The target was a Nudix hydrolase domain-containing protein from Actinomycetes, possibly a single domain of it.

Target sequence: MLVVHPVYKDEWDVPGGIVEAGESPVSALLRELQEELGIAPPVGQLACVDWVPPAPPWDAGLMFVFNAGVLTDSQIAALRLQPEELDEYVFAPPADLDKLLPPGLARRMTAAILAADAGQTAYLEDGLIRLLP

Starting nanobody, numbered sequentially along the chain: QVQLVETGGGLVQPGGSLRLSCTASGFTFSDNAMTWYRQAPGKQRELVAVIGALRGRTNYTDSVRGRFTISRDNTKNMVYLQMNSLKPEDTAVYYCNVFSSDSWGQGTQVTVSS

Modelled complex:
């Protein structure tokens, strides 16, 4: 699991960003991966959608998490962190995410990995699986 | 082959300090983030601290934040864990590693007891 450190905060995060006007979620993800990391991996299955409750100053939102597969050695060698955005990265096992990421993000990413491994897409609210009848 | 040798453990009273050392070989040390894990009896091994390879950014599990400090010396292929204000719940075997390896050293025992 690729975990990154943004220069502007203490918490570790995952690659991605906000969908801009005129973008789809996949287009935004590809743009952010190119800008932040200098890579263009194939984007695979939608692993989850997470409704994130409002947390001032932030409004509520939807987080789309896509499976980018296992990065190849050439993609890892091509990583070019944008120094104005990111200053560190690690490839951490899924079992360690709850020690590295904020709790809500750790729940989201753990659920996303489980769904992707099962060939499914999970619907989450605040990082918790919401089963719908 | 990744090889890791941990030293510096021992018996210490609560509130005491220890400094653990780890010598690493079998990979390019300066290109890899380094970690400390611990395993208490009857528990799963858990991540304690990480130090990055690019800028040396650190992260810690909440139970040790502010008490433990991970550091590295790329010229000696060594990673350290300075442990202060030790508590009985810190009692465990401590292991260093690199995230890409399933090979483990013998670890070093830390026992915090009055």
């Amino acid at each position: 699991m690729l975990v990154v450190h943004p220069v502007y905060k203490d918490e570790w995060d995952v690659p991605g960003g906000i969908v801009e006007a005129g973008e789809s979620p996949v287009s935004a993800l590809l743009r952010e991966l190119q800008e932040e990391l200098g890579i263009a991996p194939p984007v695979g299955q939608l692993a989850c959608v997470d409704w994130v409750p409002p947390a001032p100053p932030w409004d509520a939102g939807l987080m789309f998490v896509f499976n980018a597969g296992v990065l190849t050695d050439s993609q890892i060698a091509a990583l070019r962190l944008q120094p104005e955005e990111l200053d560190e990265y690690v490839f951490a096992p899924p079992a360690d995410l709850d020690k590295l990421l904020p709790p809500g993000l750790a729940r989201r990413m753990t659920a996303a990995i489980l769904a992707a491994d099962a060939g499914q897409t999970a619907y989450l609210e605040d990082g918790l699986i919401r089963l719908l009848p | 082959q990744v090889q890791l040798v941990e030293t510096g453990g021992g018996l210490v009273q609560p509130g005491g300090s220890l400094r653990l050392s780890c010598t690493a070989s079998g990979f390019t040390f300066s290109d890899n983030a380094m970690t400390w894990y611990r395993q208490a009896p009857g528990k799963q091994r858990e991540l304690v601290a990480v130090i990055g390879a690019l800028r040396g950014r650190t992260n810690y599990t909440d139970s040790v934040r502010g008490r433990f400090t991970i550091s590295r010396d790329n010229t000696k292929n060594m990673v350290y864990l300075q442990m202060n204000s030790l508590k009985p719940e810190d009692t465990a075997v401590y292991y260093c590693n690199v995230f890409s390896s399933d090979s483990w050293g013998q670890g070093t025992q830390v026992t915090v007891s009055s």

Every structure here was computed rather than measured, and every statement about binding is a prediction drawn from a modelled interface.

Step 1 put proline in place of the nanobody's Gly52 and lysine in place of Phe99. Predicted affinity fell sharply relative to the starting design, which remained the running best. Phe99, in CDR3, had rested on the target's Val90, Phe91, Ala92 and Pro93, while Gly52, in CDR2, grazed target Glu88. The variant had no reliable pose. A charge may have suited that nonpolar patch poorly, or proline may have strained CDR2.

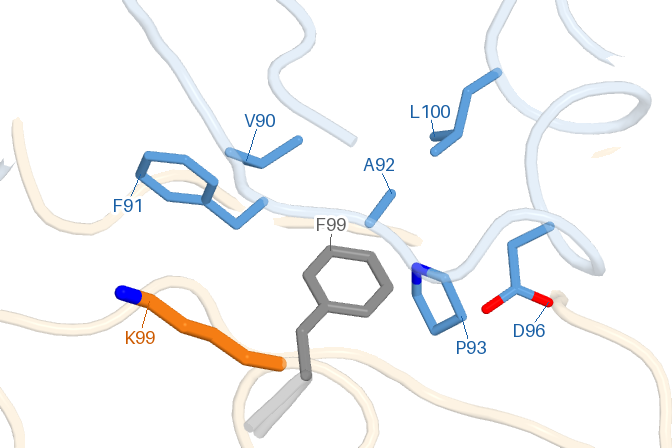
Lysine in place of Phe99, laid onto the earlier pose near target Val90 to Pro93, with the old side chain gray, the new one orange and target residues blue. Dashes in these pictures mark polar contacts in a single prediction; only those that persist from model to model count as bonds in the text.

Step 2 tried asparagine in place of Arg55, glutamine in place of Asn59 and leucine in place of Phe99. Following these mutations, the modelled complex was less stable. Arg55 had lain against target Asp87, and Asn59 had touched target Trp12 and hydrogen-bonded to the backbone of target Leu100. Losing a positive charge beside an aspartate might have mattered, but no trustworthy pose emerged to separate the three effects.

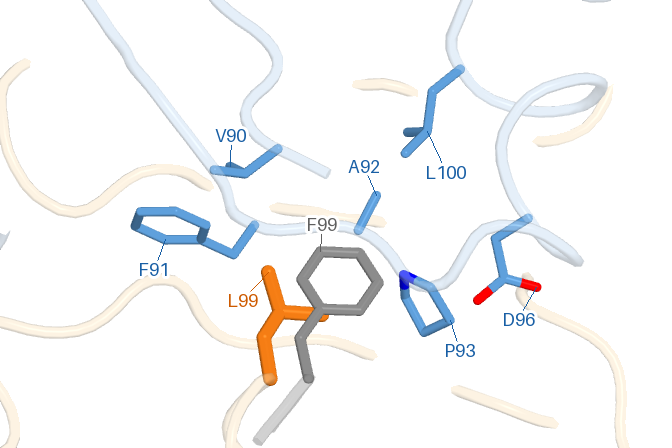
Leucine in place of Phe99, with target Val90, Phe91, Ala92 and Pro93.

Step 3 introduced serine in place of Leu54, lysine in place of Arg55 and asparagine in place of Ser101. Predicted target engagement was greatly reduced, and the binding position became uncertain. Leu54 had packed against target Glu88, whereas Ser101 had made no lasting contact. Since lysine kept the charge at 55, the loss of leucine's nonpolar bulk was one plausible cause.

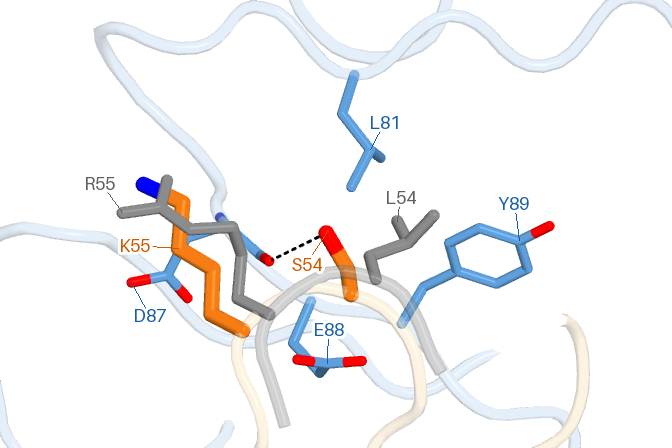
Serine in place of Leu54 and lysine in place of Arg55, near target Asp87, Glu88 and Tyr89.

Step 4 combined alanine in place of Gly56, phenylalanine in place of Arg57 and proline in place of Phe99. For this variant, computed affinity fell steeply, with no dependable pose. Arg57 had formed a salt bridge with target Asp87 and packed against target His5, Trp12 and Glu88. Phenylalanine could not supply that charge pairing, although the other two mutations may also have contributed.

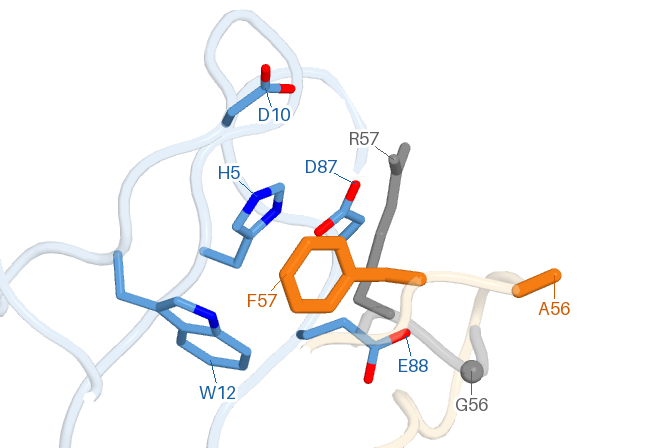
Phenylalanine in place of Arg57 and alanine in place of Gly56, near target His5, Trp12, Asp87 and Glu88.

Step 5 placed tyrosine at Leu54 and leucine at Arg57. The complex was predicted to be much less stable, and the model could not position the nanobody with confidence. Both original residues had made backbone hydrogen bonds to target Glu88. Leucine again removed the partner for target Asp87, and tyrosine's ring may have been too large for position 54.

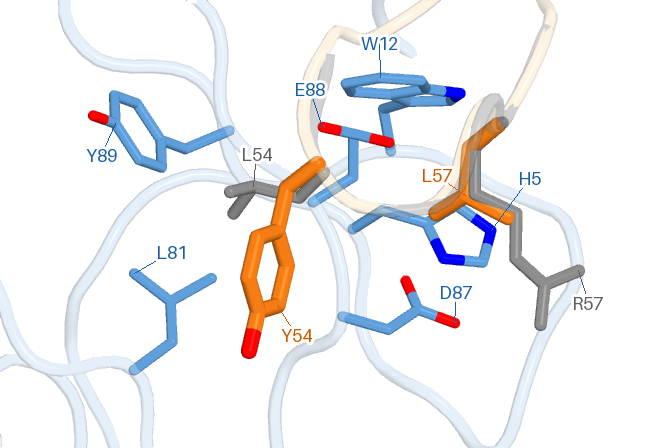
Leucine in place of Arg57 and tyrosine in place of Leu54, laid onto the earlier pose near target Trp12, Asp87 and Glu88.

Step 6 tried lysine in place of Arg55 and histidine in place of Gly56. Modelled engagement improved, and this variant became the running best. Like arginine, Lys55 lay against target Asp87, keeping a positive charge near the acid, and both positions retained their backbone hydrogen bonds to target Glu88. These unchanged contacts did not explain the gain.

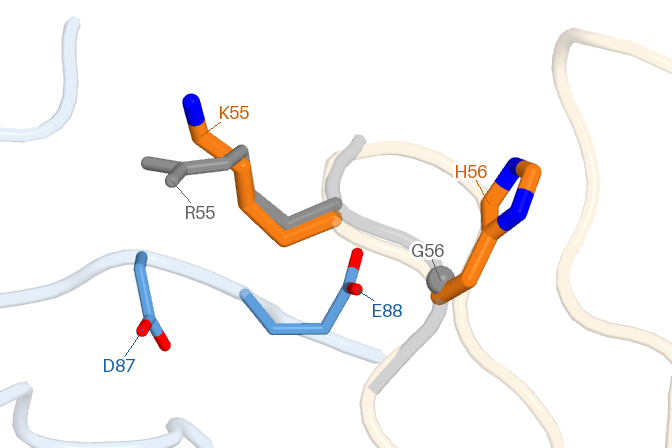
Lysine in place of Arg55 and histidine in place of Gly56, beside target Asp87 and Glu88.

Step 7 added serine in place of Ala53, isoleucine in place of Leu54 and isoleucine in place of Ser100. Predicted affinity fell relative to the new running best. Positions 53 and 54 still hydrogen-bonded through their backbones to target Glu88, and Ile54 packed against target Glu88 and Tyr89 as leucine had. Nanobody position 100 had no steady contact before or after, so the interface offered no clear reason for the decline.

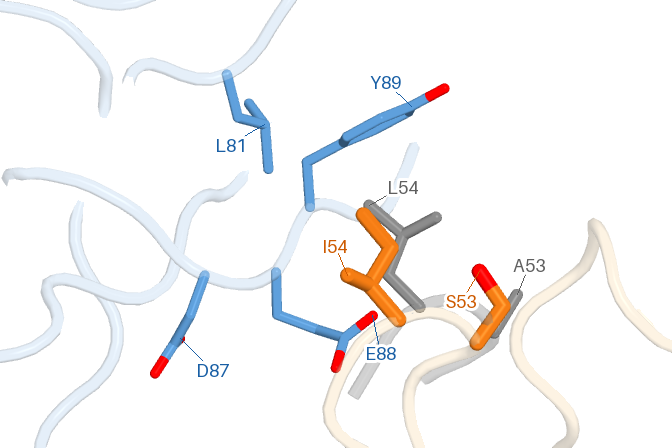
Isoleucine in place of Leu54 and serine in place of Ala53, near target Leu81, Glu88 and Tyr89.

Step 8 again used serine in place of Ala53 and isoleucine in place of Leu54, now with histidine in place of Phe99. The modelled complex was far less stable and lacked a credible pose. The two CDR2 mutations had allowed a pose in step 7, so suspicion fell on the more polar histidine, which in this setting may have fitted poorly against target Val90 to Pro93.

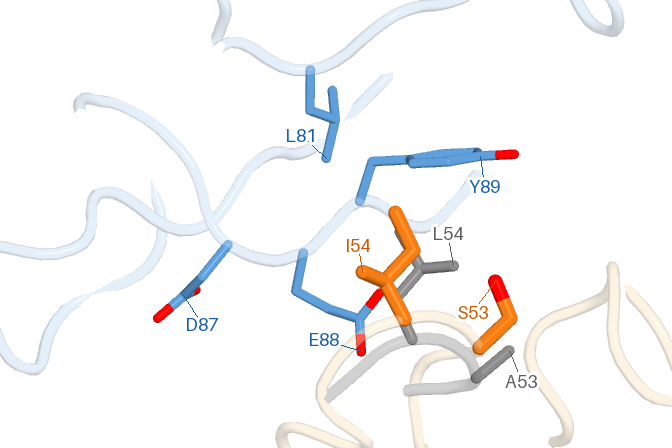
Isoleucine in place of Leu54 and serine in place of Ala53, with target Leu81, Asp87, Glu88 and Tyr89.

Step 9 paired aspartate in place of Asn59 with histidine in place of Phe99. Predicted engagement was greatly reduced, and no pose could be trusted. Aspartate lacked the amide hydrogens with which Asn59 probably bonded to the backbone of target Leu100, and histidine was less hydrophobic than the ring it replaced. Two separate contact patches may thus have weakened together.

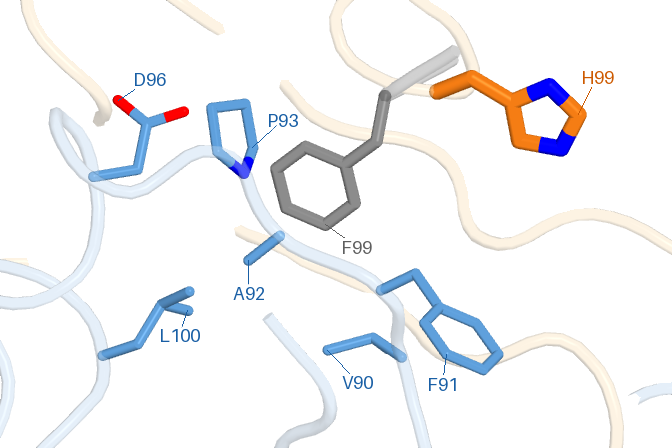
Histidine in place of Phe99, laid onto the earlier pose near target Val90, Phe91, Ala92 and Pro93.

Step 10 introduced leucine in place of Ala33, tyrosine in place of Ala53 and valine in place of Phe99. Computed affinity dropped sharply, leaving the pose unresolved. Ala33, in CDR1, had touched target Val90, and Ala53 had sat close enough to target Glu88 for a backbone hydrogen bond. Larger side chains could have crowded that target strand, while valine offered less packing surface than phenylalanine.

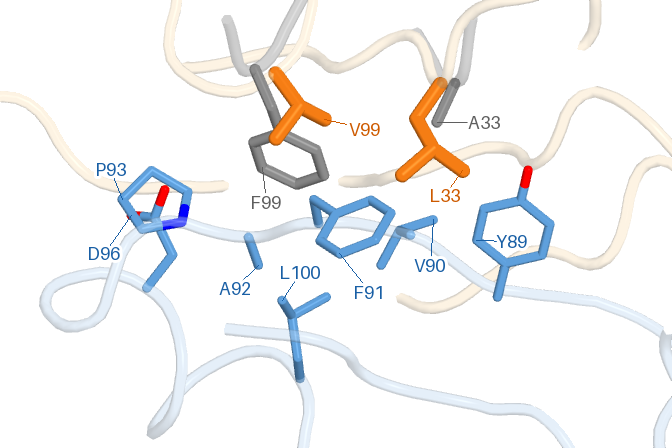
Valine in place of Phe99 and leucine in place of Ala33, laid onto the earlier pose near target Tyr89 to Pro93.

Step 11 put proline in place of Ala33 and serine in place of Ala53. Following these mutations, the complex was predicted to be much less stable, again without a reliable pose. The alanines had met target Val90 and Glu88, respectively. Proline restricts the backbone and may have shifted CDR1 in a way the rest of this interface could not accommodate.

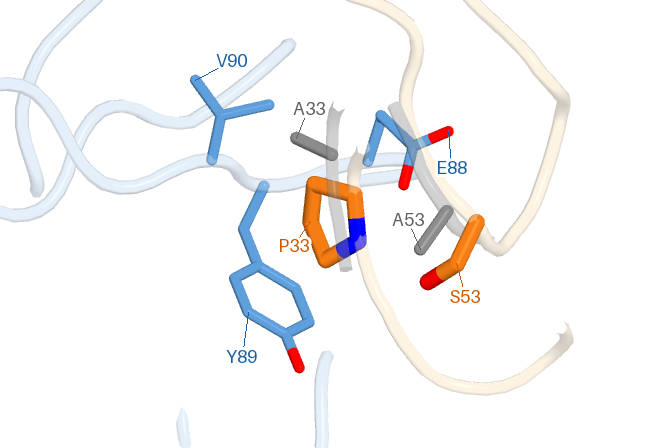
Proline in place of Ala33 and serine in place of Ala53, beside target Glu88, Tyr89 and Val90.

Step 12 brought together proline in place of Ala33, aspartate in place of Asn59 and histidine in place of Phe99. Predicted engagement improved, and the variant became the running best. Pro33 spread across target Tyr89, Val90 and Phe91, where alanine had reached only Val90. His99 kept target Phe91, left the rest of the old patch and met target Ile76. Asp59 gave up the bond to target Leu100 for one to target Trp12, whose indole NH suits a carboxylate, while still packing against both.

The nanobody's other contacts shifted too. Asp31 gained a backbone hydrogen bond to target Tyr89, and framework Tyr37 moved from target Asp96 to Pro93. Framework Leu47 left target Leu100 and formed a backbone hydrogen bond with Asp96. This variant differed from that of step 9 only by Pro33, so proline made the difference in this background, apparently by supporting a slightly different seating on the target.

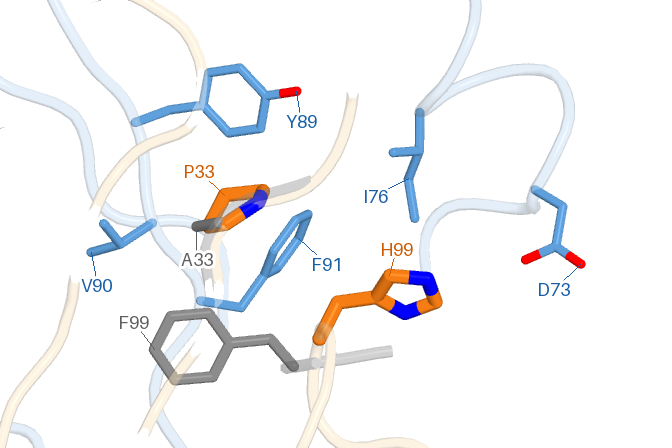
Histidine in place of Phe99 and proline in place of Ala33, with the old nanobody laid onto the new pose near target Ile76, Tyr89, Val90 and Phe91.

Step 13 added serine in place of Ala53, isoleucine in place of Leu54 and threonine in place of Asp102. Predicted affinity rose, and all three were carried forward. Both CDR2 positions kept their backbone bonds to target Glu88. Ile54 stayed against target Leu81 and Tyr89, suitable neighbours for a nonpolar side chain, but no longer packed on Glu88. Position 102 made no steady contact in either form. The same CDR2 pair had featured in steps 7 and 8, so the gain may have depended on the new seating or on Thr102; the contacts did not settle which.

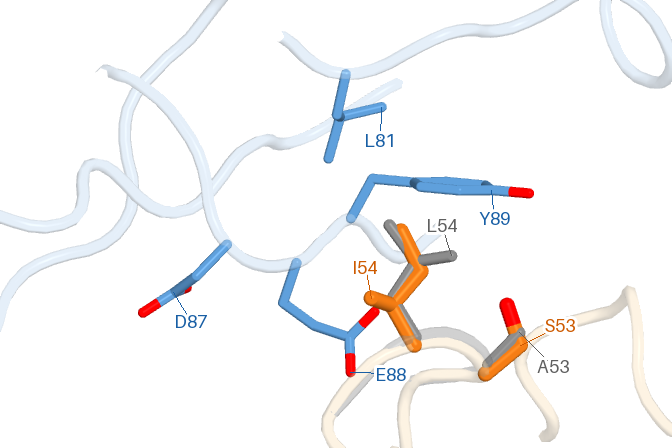
Isoleucine in place of Leu54 and serine in place of Ala53, alongside target Leu81, Glu88 and Tyr89.

Step 14 tried tyrosine in place of both Lys55 and Arg57. The modelled complex was far less stable, with no convincing pose. Lys55 had lain against target Asp87, and Arg57 had formed a salt bridge with it as well as a hydrogen bond to target His5. Removing both positive charges probably left this acidic part of the target poorly matched.

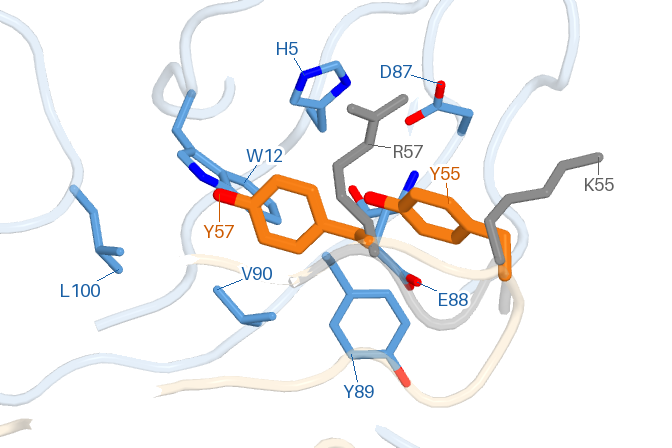
Tyrosine in place of Arg57 and Lys55, laid onto the earlier pose near target His5, Trp12, Asp87 and Glu88.

Step 15 used valine in place of Ile51, leucine in place of Ile54 and leucine in place of Asp59. Computed engagement was reduced. Position 51 still only brushed target Val90, while Leu54 exchanged contact with target Leu81 for Glu88. Leu59 packed against target Trp12 and Leu100 but could not preserve the hydrogen bond to Trp12. The framework also shifted: Glu46 gained a salt bridge to target Lys99, but Tyr37 left target Pro93 and Leu47 lost its bond to target Asp96. The losses seemed to outweigh the gains.

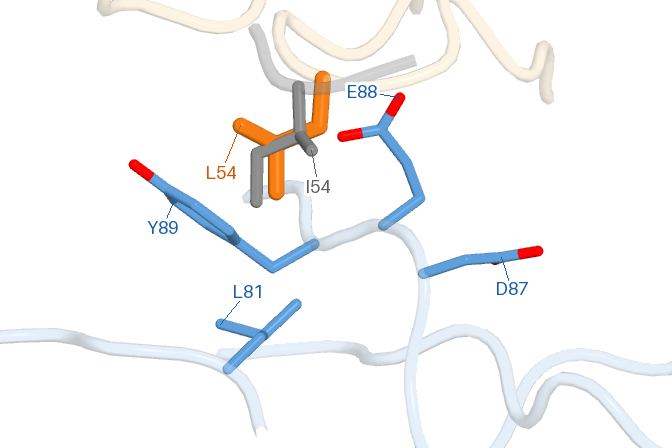
Leucine in place of Ile54, near target Leu81, Glu88 and Tyr89.

Step 16 introduced valine in place of Gly52, methionine in place of Ser53 and alanine in place of Ile54. Predicted affinity fell steeply, and the pose became uncertain. Gly52 had skimmed target Glu88 to Val90, and Ser53 had bonded to Glu88. Added bulk there may have pushed CDR2 off the strand, while alanine was probably too short to replace isoleucine against target Leu81 and Tyr89.

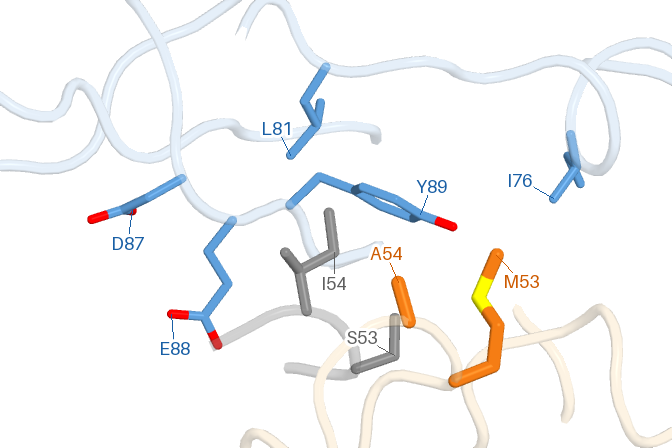
Alanine in place of Ile54 and methionine in place of Ser53, near target Leu81, Glu88 and Tyr89.

The best design overall was that of step 13, which also carried the mutations of steps 6 and 12. It had a confidently modelled interface and was predicted to bind far better than the starting nanobody.

Final sequence: QVQLVETGGGLVQPGGSLRLSCTASGFTFSDNPMTWYRQAPGKQRELVAVIGSIKHRTDYTDSVRGRFTISRDNTKNMVYLQMNSLKPEDTAVYYCNVHSSTSWGQGTQVTVSS

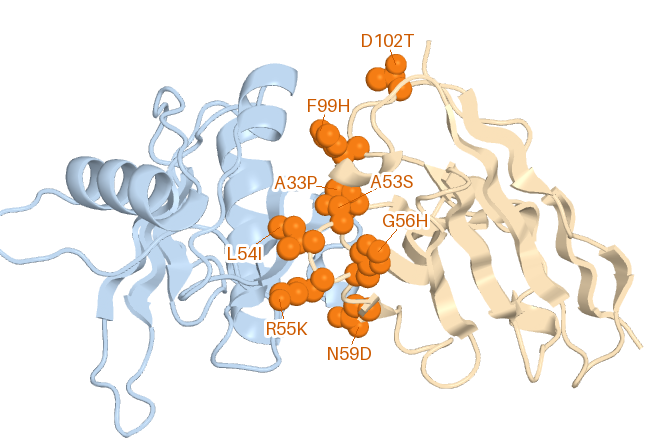
The whole final complex, with the target pale blue, the nanobody pale orange and side chains that differ from the start as orange spheres.

The predictions favored a binder built around the target strand from Asp87 to Phe91, with nanobody positions 53 to 57 making backbone hydrogen bonds to target Glu88. Along that loop they favored small residues at 52 and 53, a medium-sized aliphatic side chain at 54 for target Leu81 and Tyr89, and positive charges at 55 and 57 near target Asp87. Arg57 also reached target His5 and Trp12, and every variant that replaced it fared much worse, though always with other mutations present.

On either side of the loop, the predictions favored a set of residues that worked together: proline at 33 against target Tyr89 to Phe91, a hydrogen-bond acceptor at 59 for target Trp12, and histidine at 99 against target Ile76 and Phe91. They disfavored adopting only part of that set, adding bulk at 52 or 53, shrinking 54, or removing the positive charge beside target Asp87.